User: How can a nanobody grip a patch of loops where exposed greasy side chains sit beside charged ones? The target is a sulfocyanin-like C-terminal domain-containing protein from Rhodobacter sp. SW2.

Target: MTIVKRVFKYVLLPGALMAALAAPVLADTTVQAFLWDADQMENLATDLALGGTGDHSTAKFGVALSTDTVPAGKVTLAVTNMSENMFHEMLISPVPASGTLPLDPATGRVDEATGGSLGEVAEIEPGAKGTLTVDLTPGQYVVYCNLPGHWNAGMWSVLTVK

Starting nanobody: QVQLQESGGGLVQAGGSLRLSCAASGITISGYYLAWYRQTPGKQRERIAIISPRGRTDYVDSVKGRFTISRDDAKNTMYLQMNSLIPEDTAVYYCNLISENPFIDDNFWGRGTQVTVSS

The two are predicted to dock like this:
């Protein structure tokens, strides 16, 4: 009487079965940006990074971010102009080694030839939205409006890229 | 002295067209938002169209597709082309200049021009 020697062995070679695709992932990071006038500041969500190093109690305009820190890579800035009656814009520039952007005191604008802008959503109508996608290396960046006098009115925020 | 002078108002049949002009003197319109407002008796003045210093435009829904704001900075003048007019467009129309710089407290108004649309 010969015992049937068929043992079903589960071969522990799970690696041969999982052609699980290692997803090639550079997932984009999305940052919400809100361009606000002082009379709408009370309508902002309380968990936003309000930006600026100035006295926000006297600021006329501002940029609020959903986060002030992101990983390096592709970043999408999704901007909303919350103003009821002002056009605004959104630029992003690296913070230079000097620690400040080169403002022209006569206009209150960053000099566009030397300001190092990585991209722009040009003049955004009241209540309108826009998007900007940029590749960011580690460092500090400023998100700002470059309409005349808006920077000095408080319309900037720092974004840290790690 | 800054002056804004509207022209081109008047009486027009429903379905007709008018072109309003606003000529500025004593100021250069570069760097200003230019807007048209209208007012009917007993109502608040309503901004119906605006154009930025760079030519970006916005309109209230009631005039979209019928009205066109434009600017000619070389002639120091802005315009409102009004097509497919309806009796509800009857109002006094005002031109307005406001600086895009919040530290420049310039806000100038024209005297207004009557537009009357008859059925």
């Amino acid at each position: 009487m010969t015992i049937v020697k068929r043992v079903f062995k589960y071969v522990l070679l799970p690696g041969a079965l999982m052609a699980a695709l290692a997803a090639p992932v550079l997932a984009d990071t999305t940052v919400q940006a809100f361009l606000w006038d002082a009379d709408q500041m009370e309508n902002l969500a309380t968990d936003l990074a309000l930006g600026g190093t100035g006295d926000h109690s006297t600021a006329k305009f501002g940029v609020a971010l959903s986060t002030d820190t992101v990983p390096a890579g592709k970043v999408t800035l999704a901007v909303t102009n919350m103003s009821e009656n002002m056009f605004h814009e959104m630029l992003i520039s690296p913070v230079p080694a000097s620690g400040t952007l080169p403002l022209d005191p006569a206009t209150g604008r960053v000099d566009e030839a030397t300001g190092g802008s990585l991209g722009e959503v040009a003049e955004i109508e009241p209540g309108a939205k826009g998007t900007l996608t940029v590749d960011l290396t580690p460092g500090q960046y400023v998100v700002y409006c470059n309409l005349p006098g808006h920077w000095n009115a408080g319309m900037w925020s720092v974004l840290t890229v790690k | 002295q800054v002056q804004l002078q509207e022209s081109g108002g008047g009486l027009v049949q429903a379905g007709g067209s008018l072109r309003l002009s606003c000529a500025a003197s004593g100021i250069t319109i570069s760097g200003y938002y230019l807007a048209w407002y209208r007012q009917t008796p007993g109502k608040q003045r309503e901004r119906i169209a605006i154009i930025s210093p760079r030519g970006r435009t916005d309109y209230v829904d009631s005039v979209k597709g019928r009205f066109t704001i434009s600017r000619d900075d070389a002639k120091n003048t802005m315009y409102l082309q009004m097509n497919s007019l309806i009796p509800e467009d009857t109002a006094v129309y005002y031109c307005n200049l406001i600086s895009e710089n919040p530290f420049i407290d310039d806000n100038f108004w024209g005297r207004g021009t009557q537009v009357t649309v008859s059925s």

Reply: It must cover the nonpolar surface while leaving the charges water or suitable partners. None of these binders has been made or assayed; structures and binding effects alike are computed. Numbering runs sequentially along each chain, without an antibody scheme.

User: Take the binder's CDR2 first. Ser52 touches target Phe87 and hydrogen-bonds to target Glu123, while Asp58 rests against target Glu125. Would you expect Ser52Gly with Asp58Glu to help engagement?

Reply: No, the pair is predicted to hinder it, and no reliable pose emerges. Glycine lacks the hydrogen-bonding hydroxyl, and glutamate keeps a negative charge near an acid; either could contribute.

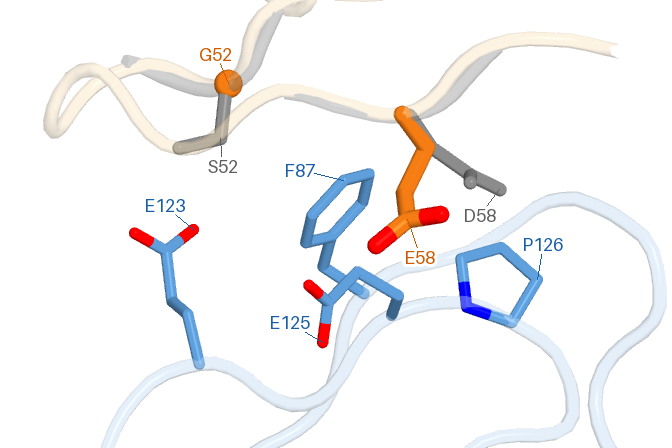
Ser52Gly and Asp58Glu, laid onto the earlier pose near target Phe87, Glu123 and Glu125, with old side chains gray, new ones orange and target residues blue. Only one of the repeated predictions is pictured each time, with dashes for its possible hydrogen bonds; the description keeps to bonds found in a majority of the models.

User: Binder Tyr33, in CDR1, covers target Met86 and Phe87 and hydrogen-bonds to the latter's backbone. Binder Arg54, in CDR2, salt-bridges to target Glu123. Is Tyr33Thr with Arg54Ile likely to be harmful?

Reply: Yes, likely harmful, with no dependable placement on the target. Removing an aromatic ring and a positive charge together may cost too much.

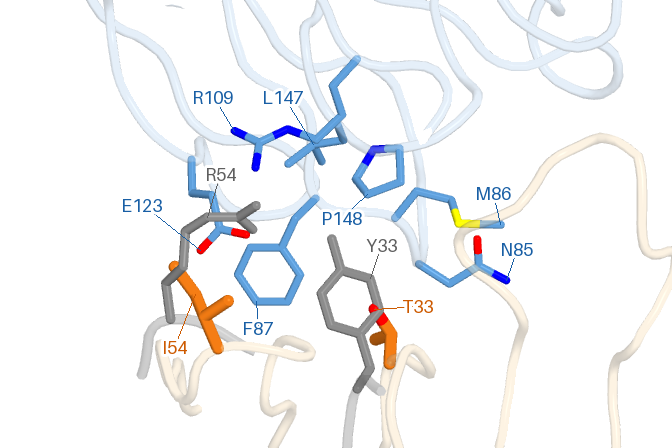
Tyr33Thr and Arg54Ile near target Met86, Phe87 and Glu123.

User: Binder Leu34, in CDR1, has no steady contact, and Asp58 lies against target Glu125. Does Leu34Val with Asp58Ser bind more tightly than the start?

Reply: Yes, more tightly in the prediction, so both edits carry forward. Ser58 hydrogen-bonds to target Glu125, although binder Arg56 loses its salt bridge there; Val34 makes no steady contact. Replacing a repelling acid with a hydrogen-bond donor is a plausible reason.

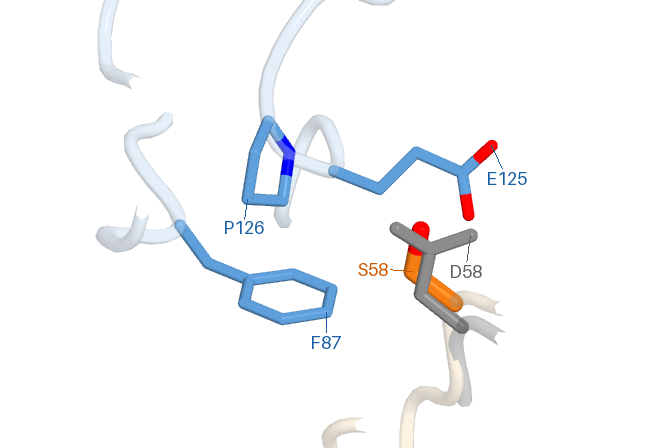
Asp58Ser beside target Phe87, Glu125 and Pro126.

User: Tell me whether Tyr33Ser with Arg54Tyr affects binding. The old residues cover target Met86 and Phe87 and pair with target Glu123, respectively.

Reply: It seems to: predicted binding weakens. Ser33 only grazes target Phe87, and Tyr54 touches target Glu123 without a salt bridge. Binder Arg56 regains its bridge to target Glu125, but CDR3 loses packing on target Lys60 and Pro148. The losses apparently dominate.

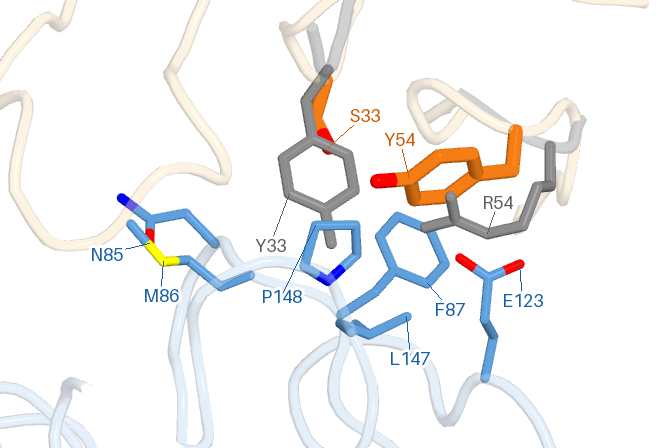
Tyr33Ser and Arg54Tyr near target Met86, Phe87 and Glu123.

User: Binder Pro102, in CDR3, nestles among target Lys60, Phe61, Gly149, His150 and Ala153, while Tyr33 still covers target Met86 and Phe87. Explain whether Tyr33Phe with Pro102Val gains or loses affinity.

Reply: It loses a great deal of predicted affinity and has no trustworthy pose. Proline's ring may both fit this spot and shape the loop, though Tyr33's hydroxyl disappears too.

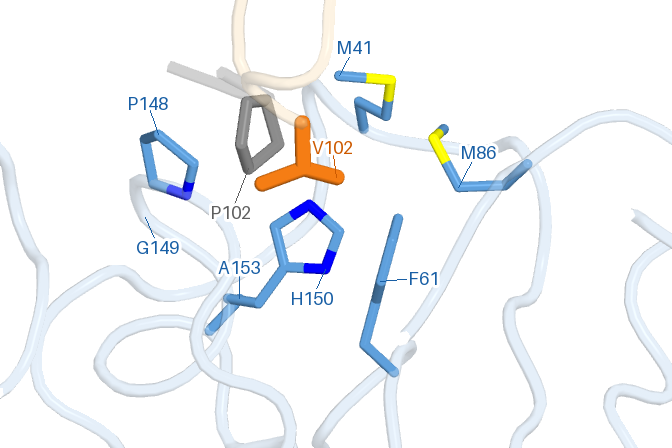
Pro102Val near target Phe61, Gly149, His150 and Ala153.

User: Binder Ser58 hydrogen-bonds to target Glu125, and Asn101, in CDR3, brushes target Pro148 and Gly149. What's the verdict on Ser58Tyr with Asn101Thr?

Reply: Unfavorable: much weaker predicted binding, without a credible pose. Tyrosine may be too bulky here, or branched threonine may disturb CDR3.

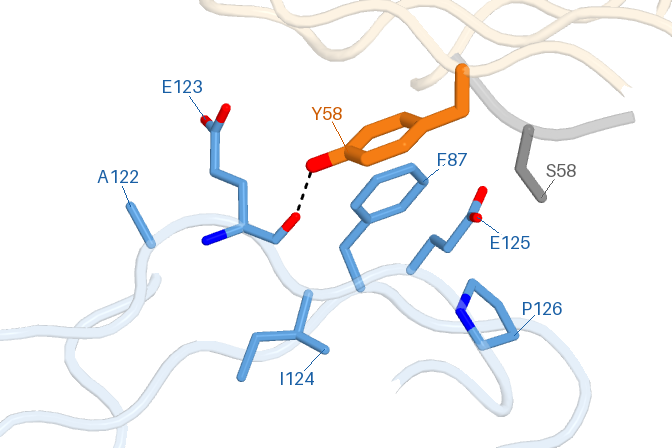
Ser58Tyr near target Phe87, Glu125 and Pro126.

User: Binder Phe103, in CDR3, lies against target Lys60, Asn152 and Ala153, and Ser58 bonds to target Glu125. Would you expect Ser58Asp with Phe103Asp to help?

Reply: No, it should hinder engagement, according to the prediction. Asp103 has no steady contact, and Asp58 touches target Glu125 without the hydrogen bond, though binder Arg56's salt bridge returns. Lost packing and renewed repulsion could both matter.

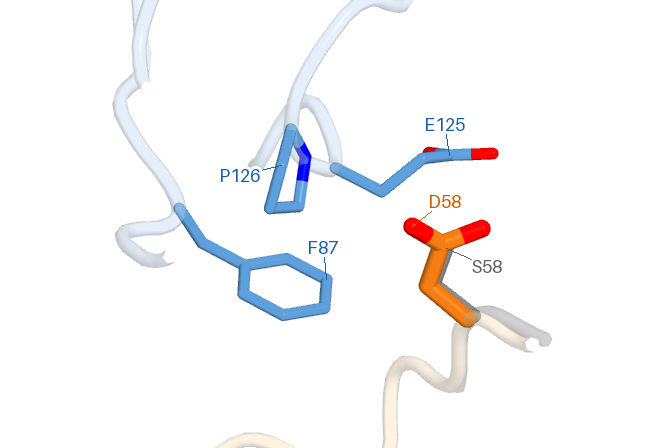
Ser58Asp beside target Phe87, Glu125 and Pro126.

User: Is Tyr33Thr with Ser99Asp likely to be harmful? Tyr33 covers target Met86 and Phe87, while Ser99, in CDR3, just reaches target Met86.

Reply: No, likely beneficial, and this becomes the best design so far. Neither new residue has a steady contact. Binder Asn101 now meets target Pro148, while binder Pro102 and Phe103 trade target Lys60 for Leu44, and Pro102 also leaves target Ala153. The contacts don't clearly explain the gain, but Tyr33 is evidently dispensable here.

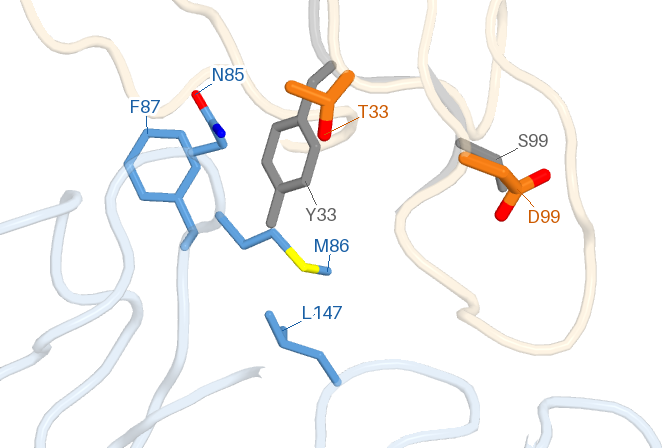
Tyr33Thr and Ser99Asp near target Asn85, Met86 and Phe87.

User: Neither binder Tyr32, in CDR1, nor Ile98, in CDR3, steadily touches the target. Does Tyr32Lys with Ile98Lys bind more tightly than the best design so far?

Reply: Yes, the prediction is tighter, and both are kept. Lys32 has no steady contact, and Lys98 only skims target Met86. Binder Pro102 and Phe103 return from target Leu44 to Lys60, and Pro102 leaves target His150. Added positive charge might suit this acidic target, but no new salt bridge supports that.

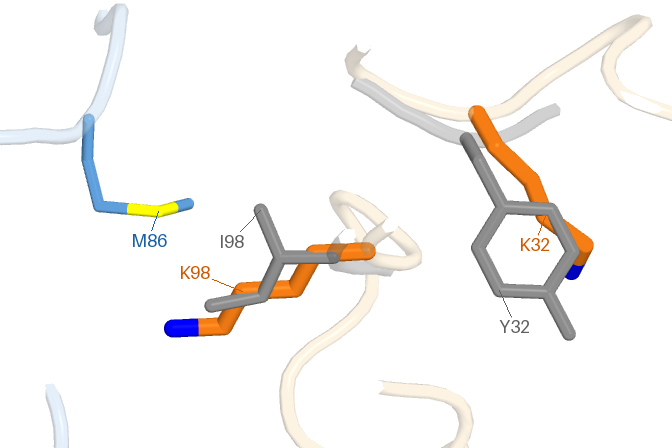
Tyr32Lys and Ile98Lys with target Met86.

User: Tell me whether Thr57Ser with Pro102Ala affects binding. Thr57, in CDR2, grazes target Phe87 and Glu125; Pro102 sits against target Lys60, Phe61 and Gly149.

Reply: It seems to: predicted binding weakens sharply, and the pose shifts. Ser57 has no steady contact, and Ala102 hardly reaches target Lys60. Binder Glu100 and Asn101 leave target Pro148, and Glu100 loses its backbone hydrogen bond to target His150. New contacts around target Phe87 don't compensate, again suggesting that proline anchors CDR3.

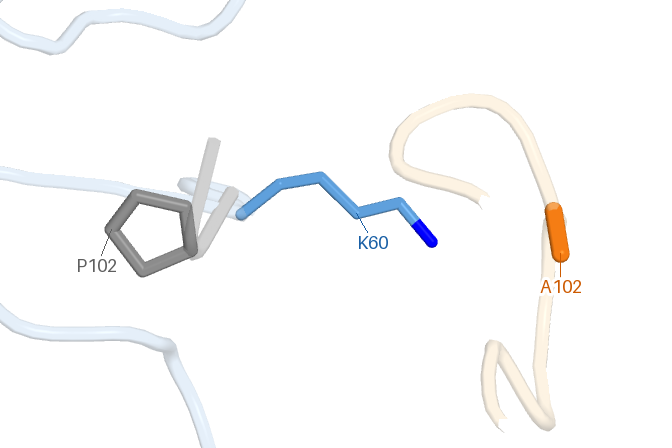
Pro102Ala near target Lys60, with the old binder laid onto the new pose.

User: Ser58 rests on target Glu125, and Phe103 on target Lys60, Asn152 and Ala153. Explain whether Ser58Asp with Phe103Tyr gains or loses affinity.

Reply: It loses heavily in predicted affinity, with no reliable pose. Repulsion between binder Asp58 and target Glu125 is a candidate cause, but this pair can't separate that from the added hydroxyl.

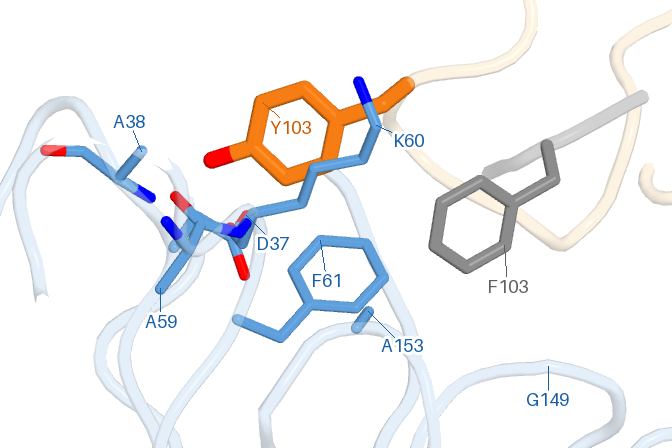
Phe103Tyr, laid onto the earlier pose near target Lys60, Phe61 and Ala153.

User: What's the verdict on Arg54Pro with Asn101Gln? Arg54 pairs with target Glu123, and Asn101 touches target Pro148.

Reply: Unfavorable: far weaker predicted binding, and no convincing placement. Proline removes the charge and may distort CDR2, while the longer glutamine may fit poorly.

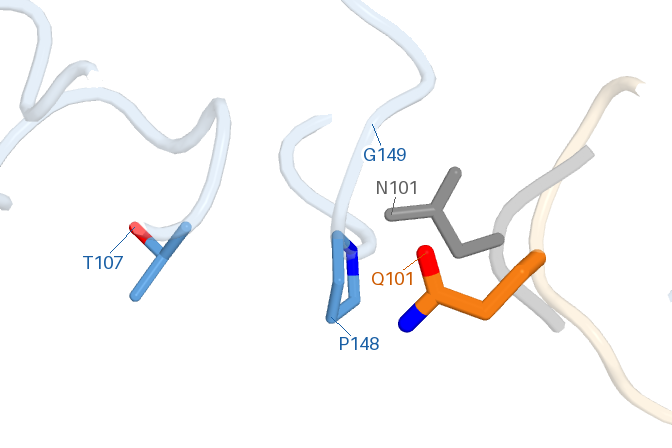
Asn101Gln near target Thr107, Pro148 and Gly149.

User: Would you expect Ile51Leu with Phe103Leu to help? Ile51, in CDR2, brushes target Phe87; Phe103 contacts target Lys60, Asn152 and Ala153.

Reply: No, predicted engagement seems unaffected, and neither edit is kept. Leu51 has no steady contact, while Leu103 retains target Asn152 and Ala153. Binder Ser58 regains its hydrogen bond to target Glu125, and binder Pro102 leaves target Gly149. Nonpolar bulk at 103 may suffice without a ring.

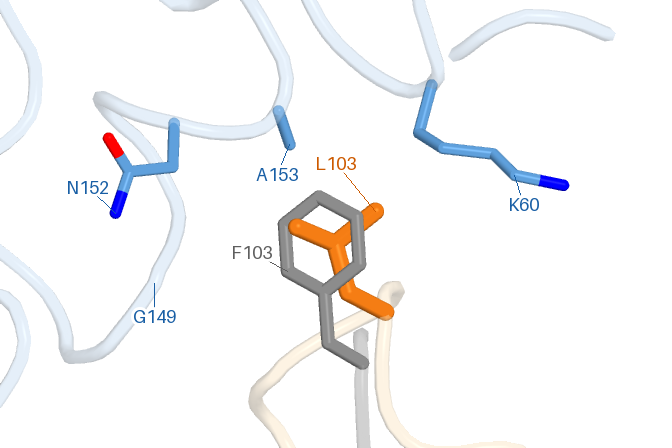
Phe103Leu near target Lys60, Asn152 and Ala153.

User: Ser52 touches target Phe87 and bonds to target Glu123, and Phe103 still meets target Lys60, Asn152 and Ala153. Is Ser52Arg with Phe103Tyr likely to be harmful?

Reply: No, likely neutral, so the best design so far stays. Arg52 salt-bridges to target Glu123, and Tyr103 hydrogen-bonds to the backbone of target Asn152 and Ala153. However, binder Arg54 loses packing on target Glu123, and binder Glu100 on target Pro148, perhaps offsetting those gains. Tyrosine's tolerance here casts more suspicion on Ser58Asp in the earlier pairing.

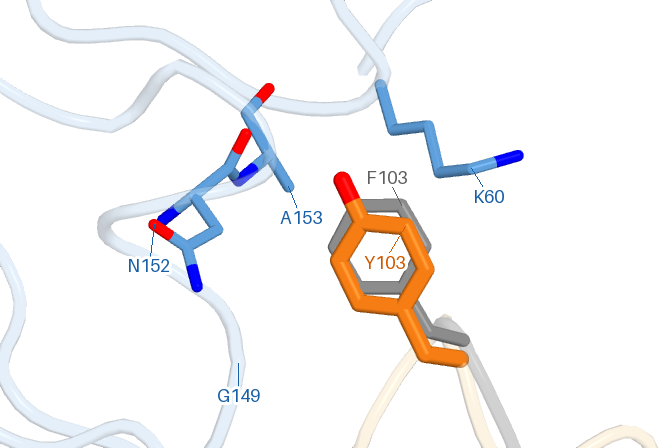
Phe103Tyr near target Lys60, Gly149, Asn152 and Ala153.

User: Binder Thr33 has no steady contact, and Ile50, in CDR2, touches target Phe87. Does Thr33Leu with Ile50Leu bind more tightly?

Reply: Yes, more tightly as modelled, and both carry forward. Leu33 covers target Met86 and Phe87, and Leu50 spans target Phe87 and Pro126. Binder Ser58 also touches target Phe87 and hydrogen-bonds to target Glu125. Together the leucines probably bury this greasy patch more fully.

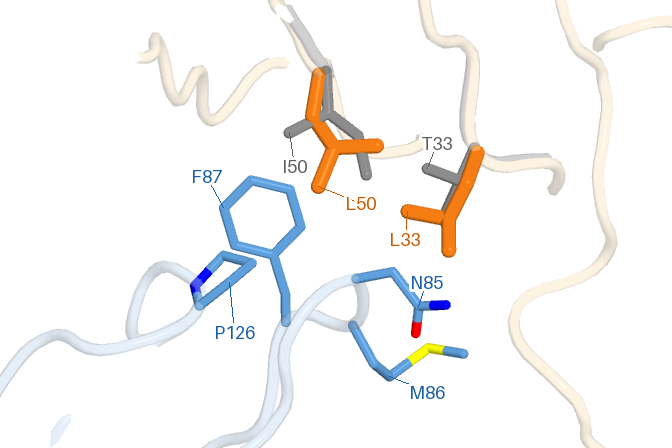
Thr33Leu and Ile50Leu near target Met86, Phe87 and Pro126.

User: Tell me whether Leu50Ile with Arg54Gly affects binding. Leu50 spans target Phe87 and Pro126, and Arg54 pairs with target Glu123.

Reply: It seems to: computed binding weakens. Ile50 no longer reaches target Pro126, and Gly54 has no steady contact. Binder framework residues Tyr37 and Arg47 gain hydrogen bonds to target Asn85, apparently too little to replace the packing and salt bridge.

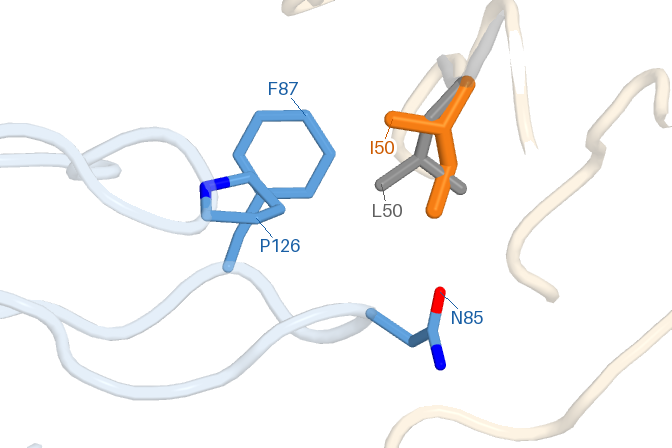
Leu50Ile near target Asn85, Phe87 and Pro126.

User: Arg54 pairs with target Glu123, while Ser58 touches target Phe87 and bonds to target Glu125. Explain whether Arg54Gly with Ser58Asp gains or loses affinity.

Reply: It loses predicted affinity by a wide margin. Gly54 scarcely reaches target Glu123, and Asp58 lies against target Glu125 and Pro126 without the hydrogen bond. Removing a positive charge and adding a negative one probably both work against these glutamates.

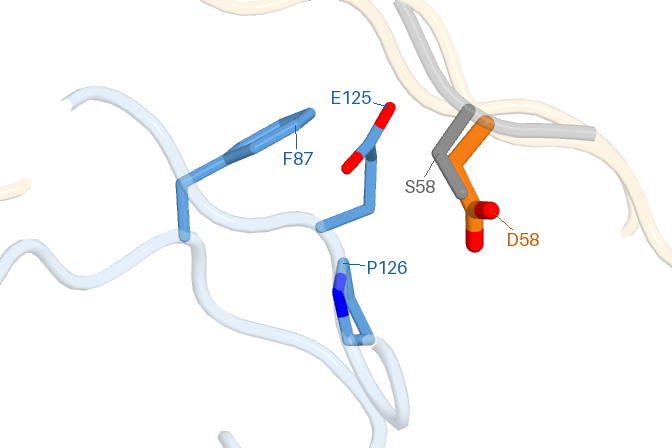
Ser58Asp beside target Phe87, Glu125 and Pro126.

User: Binder Arg56, in CDR2, touches target Phe87 and Glu123 and hydrogen-bonds to the latter's backbone; Lys98 grazes target Asn85. What's the verdict on Arg56Lys with Lys98Arg?

Reply: Indifferent: no real predicted change, and neither is kept. Lys56 retains the packing but loses the hydrogen bond, while Arg98 gains one to the backbone of target Asn85. Both charges are preserved, and the changes may cancel.

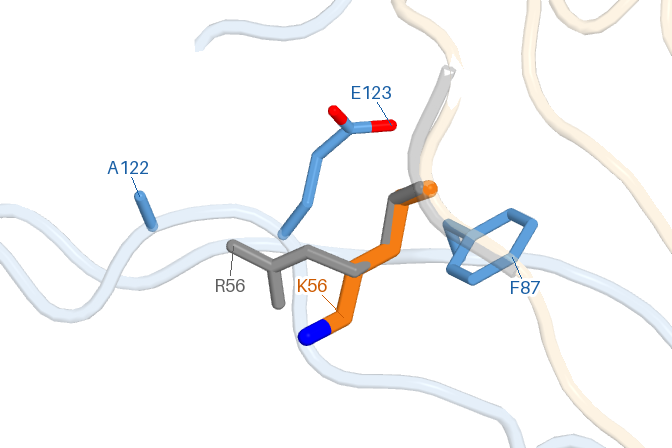
Arg56Lys near target Phe87, Ala122 and Glu123.

User: Which design comes out best, and what does this target want?

Reply: The best carries Tyr32Lys, Tyr33Leu, Leu34Val, Ile50Leu, Asp58Ser, Ile98Lys and Ser99Asp. Its predicted binding is far better than the start's, with a confidently modelled interface.

Final nanobody: QVQLQESGGGLVQAGGSLRLSCAASGITISGKLVAWYRQTPGKQRERIALISPRGRTSYVDSVKGRFTISRDDAKNTMYLQMNSLIPEDTAVYYCNLKDENPFIDDNFWGRGTQVTVSS

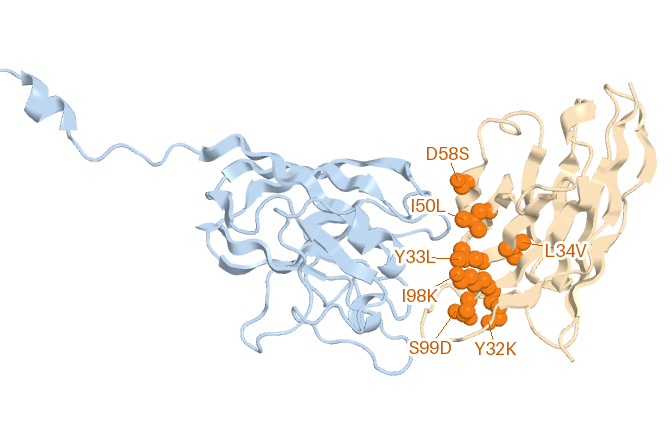
The whole final complex, target pale blue and binder pale orange, with side chains that differ from the start as orange spheres.

The predictions favor nonpolar cover for target Met86, Phe87 and Pro126, supplied by binder Leu33 and Leu50. Beside the target's glutamates they favor positive charge and hydrogen-bond donors: binder Ser52, Arg54 and Arg56 at Glu123, and a small, neutral Ser58 at Glu125.

In the binder's CDR3, they favor keeping Glu100 and Asn101 against target Pro148, Pro102 against target Lys60, Phe61 and Gly149, and a sizeable, largely nonpolar residue at 103 against target Asn152 and Ala153.

Because edits came in pairs, individual credit remains an inference. Still, the predictions argue against an acid at binder position 58 or 103, bulky tyrosine at 58, and replacing binder Arg54, Asn101 or Pro102.